Student: The target is chloramphenicol acetyltransferase: MGFSSVGRNVMIHETANIVGAHRISLGDNVRIDEFVTIKASSLIAIGSYIHIAGSSYLAATESLKLSDFVGLSHGVKIFCGSDDYSGQTLTNPTVPSAYRSVKQAPVLIGRHVIIGAGSVILPGVEIAEGCAIGALSLVVQSLEPWGIYGGVPVRRLKDRKRDLLVLEGRLRAELA

The starting nanobody, numbered sequentially like the target, is: EVQLVESGGGLVQAGGSLRLSCVASGITFGDFGTAWYRQPPGNERDWVATIGFSGIRYADSVKGRFTVSRDNAKNTLYLQMNSLEPEDTATYYCWDLWGEIWGQGTLVTVSS

Here is the predicted structure of the unmutated complex.
């Protein structure tokens, strides 16, 4: 694969399409399922205890971070770039770049974030630690930690419990 | 290599003010995001504020009393804490979102 670094217990399905592996770092205990596409035109840092479920699409035209214990459910889309939808410029990659204005901005996904199936994450979004994102959600702005969010566009629905932090502590103590 | 060092903690009377600093090395603030967290004695770390790519955000418990700022020349983040309450007693940590690096923390004690 030619990753910039890779930890232990990394399992990548043979149908996954990974482009720019030399810009991708992987921690320990990472599972990348069938028909996942990862395009690293910029740096992608993937932590430990990561699941990227089937058919998810990660396009890193700017830096992308998946922190420890992140889960992406089936068909999650993460974009670090977007055309200008205002009508001020022409769009799409078949048009010469002199006529386009593409917004490019990093995406940072915090520890213990879980993102429901089919959800879409837009450029420049910071999803803070502990957020849970419902299925088929559109994340257009950064999210405060430990919330349950959902909708198009997302809004905070309620607080997420933090009991899982106790279990994380037990896991890390066993590994030490 | 990213290293974050917090300072400025101490003992302060309720209603008082403190300014915390977080000095970074191995990273330039403003590239990604940095957050302030605090850990009250015997409790979990709680989020306080984030200065990130898409702006500055504060926890409800500190809005209007705390202000985050940055000095690029010194590669330093600040947390200005005003109208301090005993409930603000905690060890305060700087957190780098990209590198997932914690500082060592600086203790703030607010006496009644």

All structures and binding effects here are computed, not measured.

What does S54L, in the binder's CDR2, do in the first trial?

Tutor: It is predicted to strengthen binding. Serine hydrogen-bonds to target S142, whereas leucine rests against G124, V125 and Q141. Covering that patch with a nonpolar side chain seems worth more than the lost bond. This design becomes the incumbent, the base for further swaps.

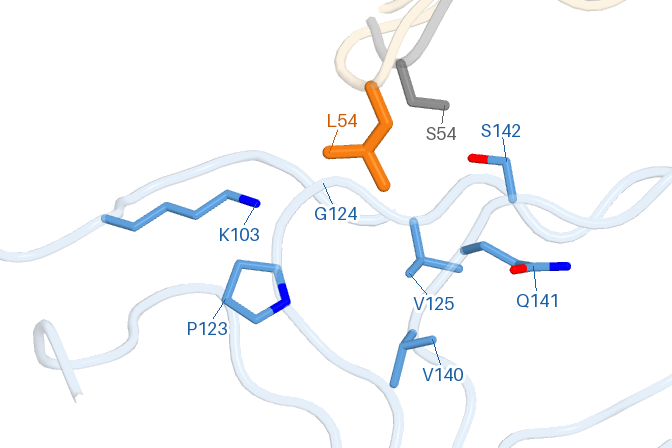
S54L, with the old side chain gray, the new one orange, and target residues including G124, V125, Q141 and S142 blue. Only one of the repeated predictions is pictured each time, with dashes for its possible hydrogen bonds; the text goes by what most predictions agree on, which may be fewer bonds.

Student: What about F32Y+L54S+R57T+L97F, across all three CDRs?

Tutor: The calculation disfavors it, so the incumbent stays. Binder Y32 gains a hydrogen bond to target S63, and F97 reaches target A128. However, T57 loses arginine's salt bridge to target E126, and position 54 reverts to the less favored serine. Those losses may explain the result, though the trial isolates neither.

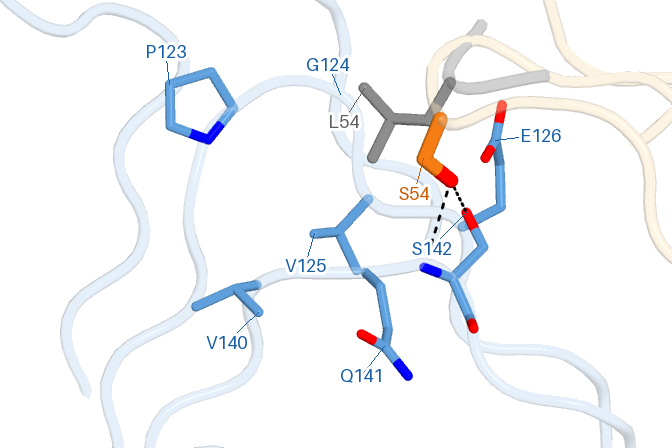
L54S near target G124, V125 and S142.

Student: And F53L, in CDR2?

Tutor: Predicted binding weakens sharply. The binder's phenylalanine lies against target A105, P106 and G124, while its backbone hydrogen-bonds to E126. Leucine yields no reliable pose, suggesting that these loops need a flat ring as well as hydrophobicity.

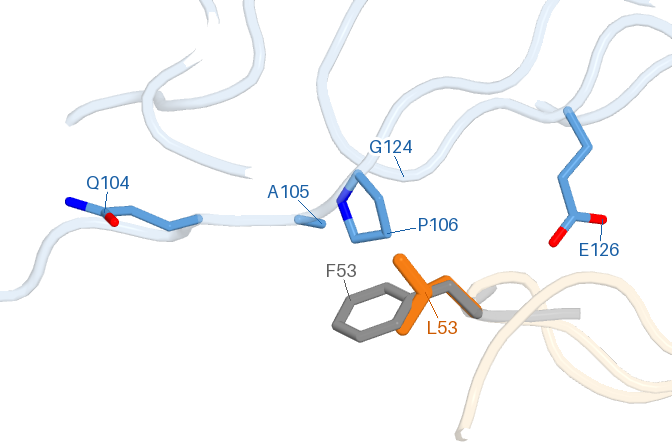
F53L laid onto the earlier pose, beside target A105, P106 and G124.

Student: How does L97Q fare in CDR3?

Tutor: It is strongly disfavored by the calculation. Leucine sits against target L108 and E126, but with glutamine the binder cannot be placed with confidence. A polar amide is probably a poor partner for L108.

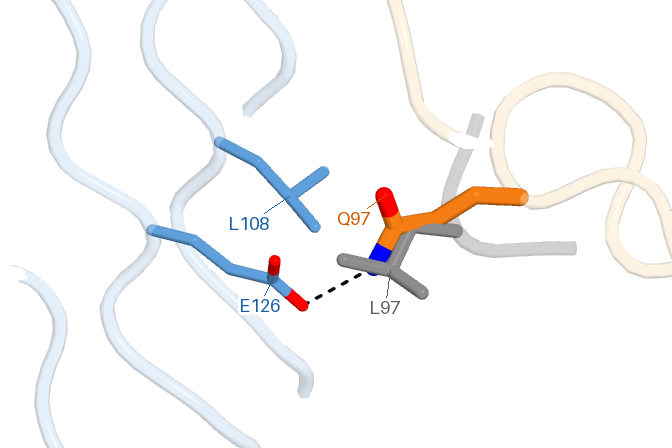
L97Q beside target L108 and E126.

Student: And L97T?

Tutor: This too is predicted to weaken binding greatly, leaving the pose uncertain. Threonine is short, polar and branched near the backbone, so it may fail to cover target L108 as leucine does.

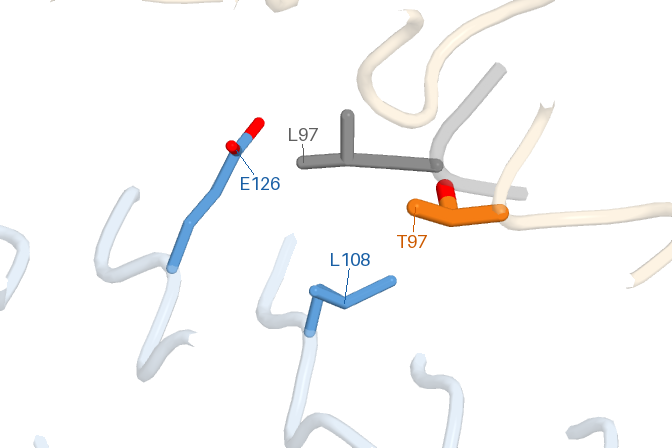
L97T with target L108 and E126.

Student: What happens with F32W+F53L+R57Y+W98L, spanning the CDRs?

Tutor: The calculation heavily disfavors the set, and no dependable pose emerges. It removes binder R57's salt bridge and W98's broad contact around target A45, K65 and L108. Since F53L is very costly alone, the other swaps cannot be judged separately.

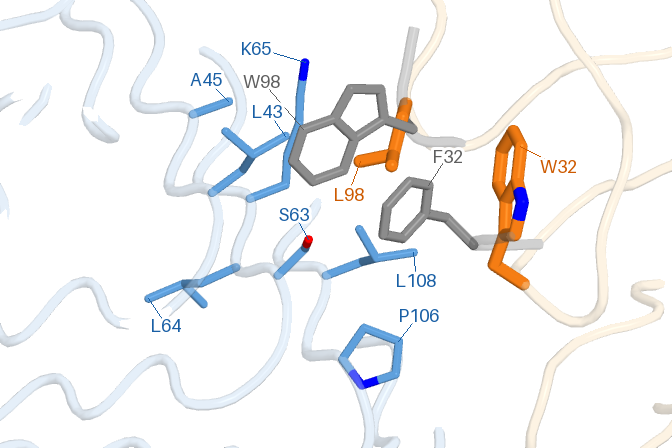
W98L and F32W laid onto the earlier pose, near target S63, K65, P106 and L108.

Student: What does E100L do in CDR3?

Tutor: Binding is predicted to be much weaker. The binder's glutamate forms a salt bridge with target K65 and a hydrogen bond with S67. Leucine's side chain can make neither, which may be why the placement becomes uncertain.

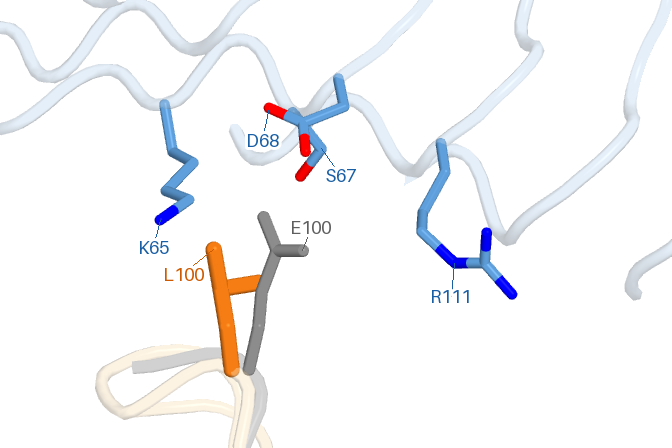
E100L laid onto the earlier pose, by target K65, S67, D68 and R111.

Student: How about F53Y?

Tutor: The calculation favors it, and it joins the incumbent. Tyrosine keeps the ring against target A105, P106 and G124, along with the backbone bond to E126. The contacts are unchanged, so they do not explain the gain.

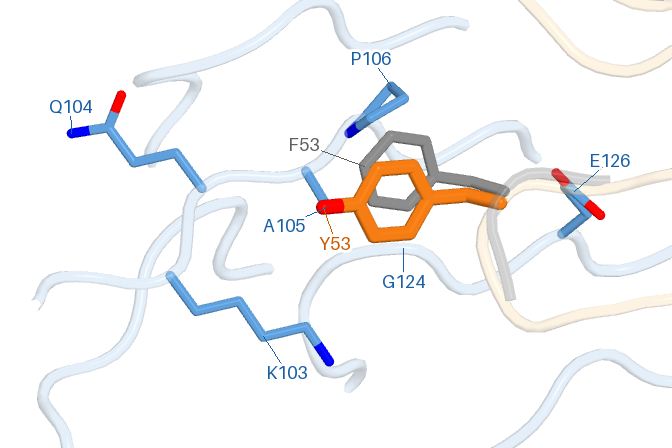
F53Y beside target A105, P106, G124 and E126.

Student: What comes of L97M?

Tutor: Predicted binding is about the same, so the incumbent keeps leucine. Methionine likewise meets target L108 and E126, consistent with a need for nonpolar reach. Elsewhere, binder G33 gains a backbone hydrogen bond to target E126, while binder W98 loses touch with target L64.

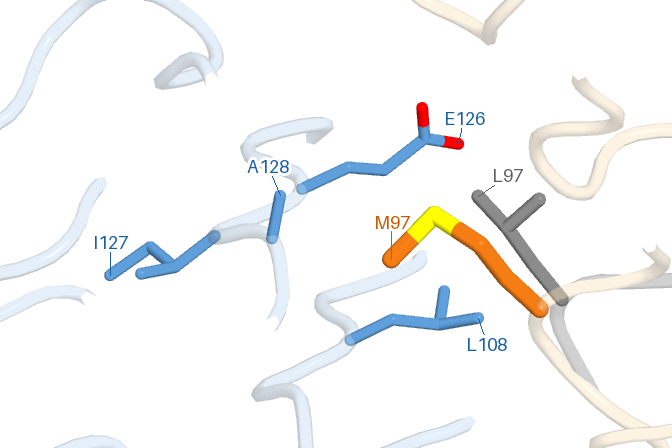
L97M near target L108, E126 and A128.

Student: And W98Y, next door in CDR3?

Tutor: That swap is predicted to weaken binding considerably. Tryptophan spans target A45, S63, L64, K65 and L108. Tyrosine retains only A45 and K65, including the backbone bond to K65, so its single ring appears too small. Binder E100 also ends up near the like-charged target D68, and a new backbone bond from binder G33 does not compensate.

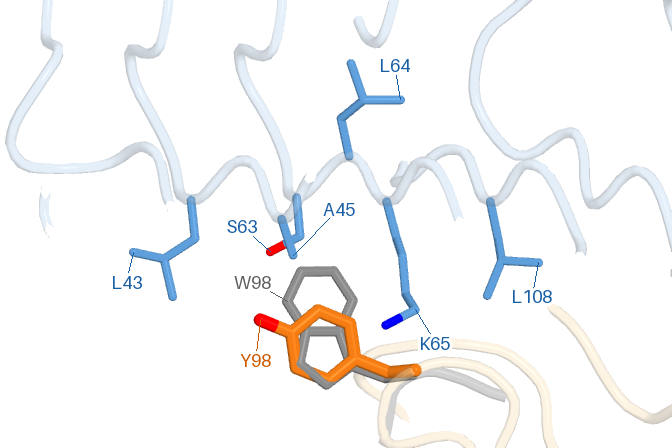
W98Y among target A45, S63, L64, K65 and L108.

Student: What is the result of L54W?

Tutor: It is strongly disfavored by the calculation, with no trustworthy pose. The spot leucine occupies beside target G124, V125 and Q141 may be unable to accommodate a bulky, rigid indole.

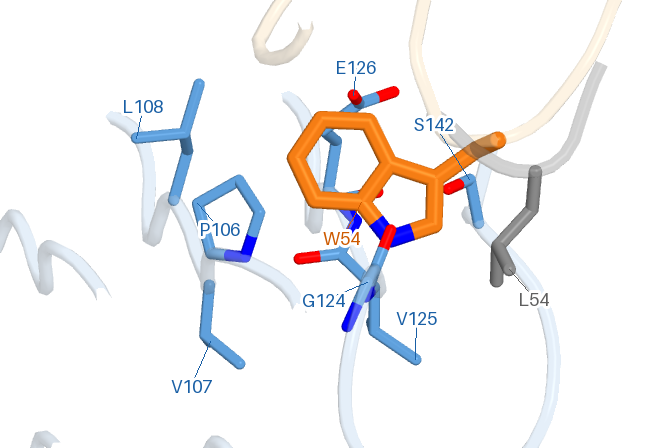
L54W laid onto the earlier pose, near target G124, V125 and E126.

Student: And Y53E?

Tutor: Predicted binding falls steeply, and the pose is unresolved. Glutamate removes the ring from target A105 and P106, and might also bring negative charge too near target E126.

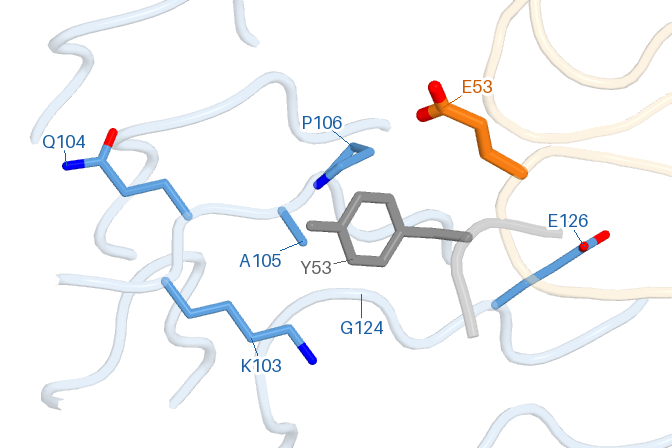
Y53E with target A105, P106 and E126.

Student: How does L54Y compare with the incumbent?

Tutor: The calculation disfavors it by a wide margin and gives no reliable placement. Both tyrosine and tryptophan fare poorly where serine and leucine fit, suggesting limited room beside target G124 and V125.

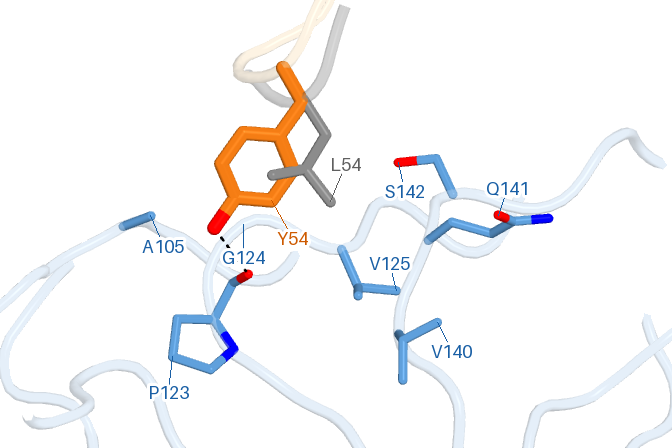
L54Y beside target G124, V125 and Q141.

Student: What about Y53G?

Tutor: It is predicted to weaken binding severely, again without a convincing pose. Glycine could in principle keep the backbone bond to target E126, but it offers P106 no side chain and may loosen CDR2.

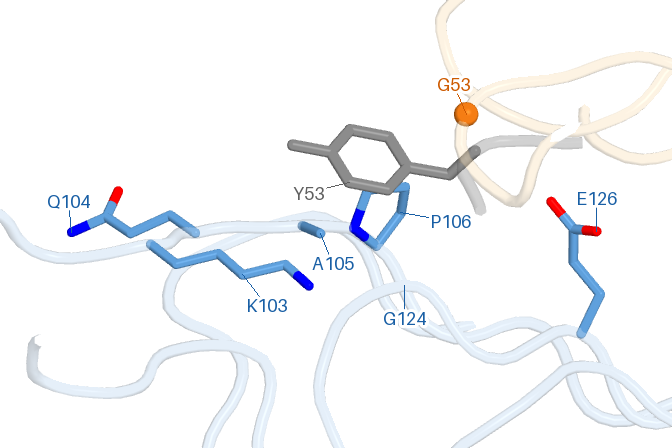
Y53G laid onto the earlier pose, by target A105, P106 and G124.

Student: What does G30R do in CDR1?

Tutor: It is predicted to strengthen binding and is carried forward. Glycine has no lasting contact, while arginine just grazes target L43 and S63. Binder L97 gains target K65 and G110, and binder E100 trades its hydrogen bond to target S67 for one to the D68 backbone. Binder F32 loses target S63, and binder Y53 loses its backbone bond. The benefit may come from this wider resettling, since arginine's own contact is so light.

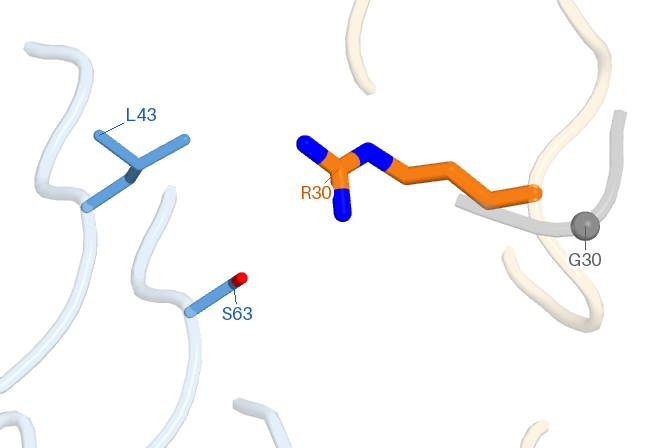
G30R near target L43 and S63, with the old binder laid onto the new pose.

Student: And F29L+F32Y+L97M+G99N, in CDR1 and CDR3?

Tutor: This set is favored by the calculation and becomes the incumbent. Binder L29 and N99, like their predecessors, make no stable target contact. Y32 keeps target P106 and L108, while M97 holds target L108 and exchanges K65, G110 and E126 for I109. Binder G33 and Y53 gain backbone bonds to target E126, although CDR2 loses some packing and R57's salt bridge to target E144. No single swap can take the credit.

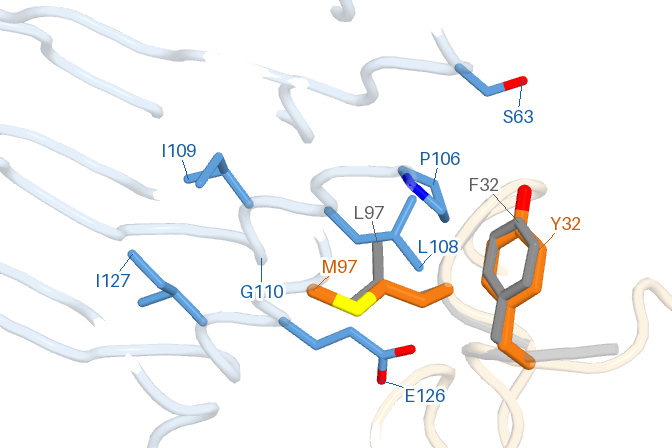
L97M and F32Y with target P106, L108, I109 and E126.

Student: How does G52F fare in CDR2?

Tutor: Predicted binding is essentially unchanged, so glycine stays. It only brushes target E126, whereas phenylalanine lies against E126 and S142. Binder R57 gains polar bonds to target S142 and E144, but binder W98 loses target L108, so gains and losses may cancel.

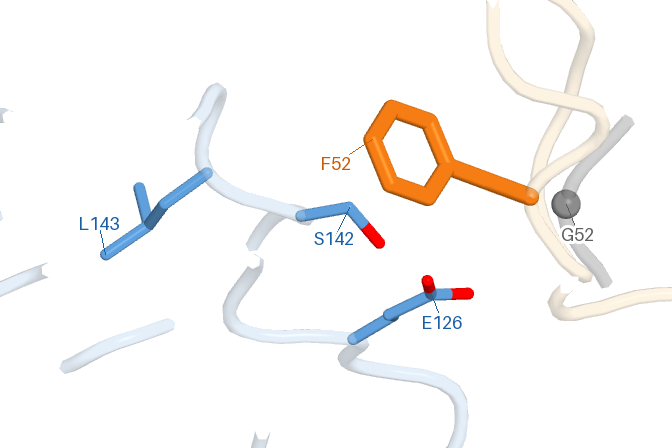
G52F beside target E126, S142 and L143.

Student: Which design is best overall?

Tutor: The incumbent carrying F29L+G30R+F32Y+F53Y+S54L+L97M+G99N, which has a confidently modelled interface and is predicted to bind far better than the start: EVQLVESGGGLVQAGGSLRLSCVASGITLRDYGTAWYRQPPGNERDWVATIGYLGIRYADSVKGRFTVSRDNAKNTLYLQMNSLEPEDTATYYCWDMWNEIWGQGTLVTVSS

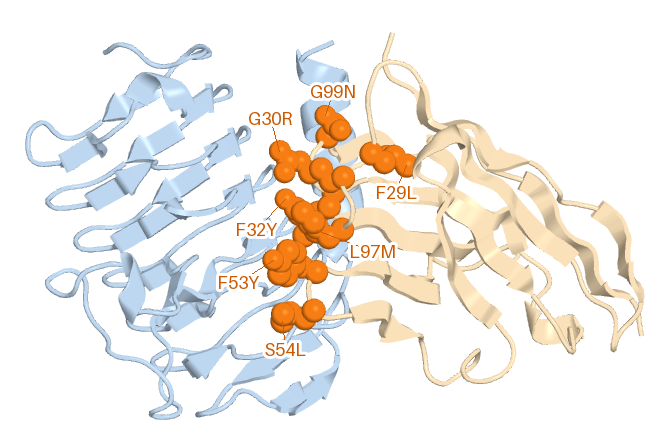
The final complex, with the target pale blue, the binder pale orange and side chains differing from the start as orange spheres.

Student: What does this target want from a binder?

Tutor: The predictions favor well-sized nonpolar contacts bordered by charged ones. In CDR3, that means tryptophan at 98 across the target surface around A45, K65 and L108, leucine or methionine at 97 against target L108, and glutamate at 100 pairing with target K65 and R111.

In CDR2, they favor an aromatic ring at 53, preferably tyrosine, against target A105 and P106, with leucine at 54 beside target G124. In CDR1, they favor arginine at 30, which in the final model hydrogen-bonds to target S63.

That model also has binder Y32 on target P106 and L108, and backbone bonds to target E126. Framework E44 and D46 form salt bridges with target R162, and framework W47 rests on target E144 and P145, though no trial tests those positions.

The predictions argue against losing the ring at binder position 53, adding a large aromatic at 54, making 97 polar, shrinking 98, or replacing the acid at 100 with a hydrophobic side chain.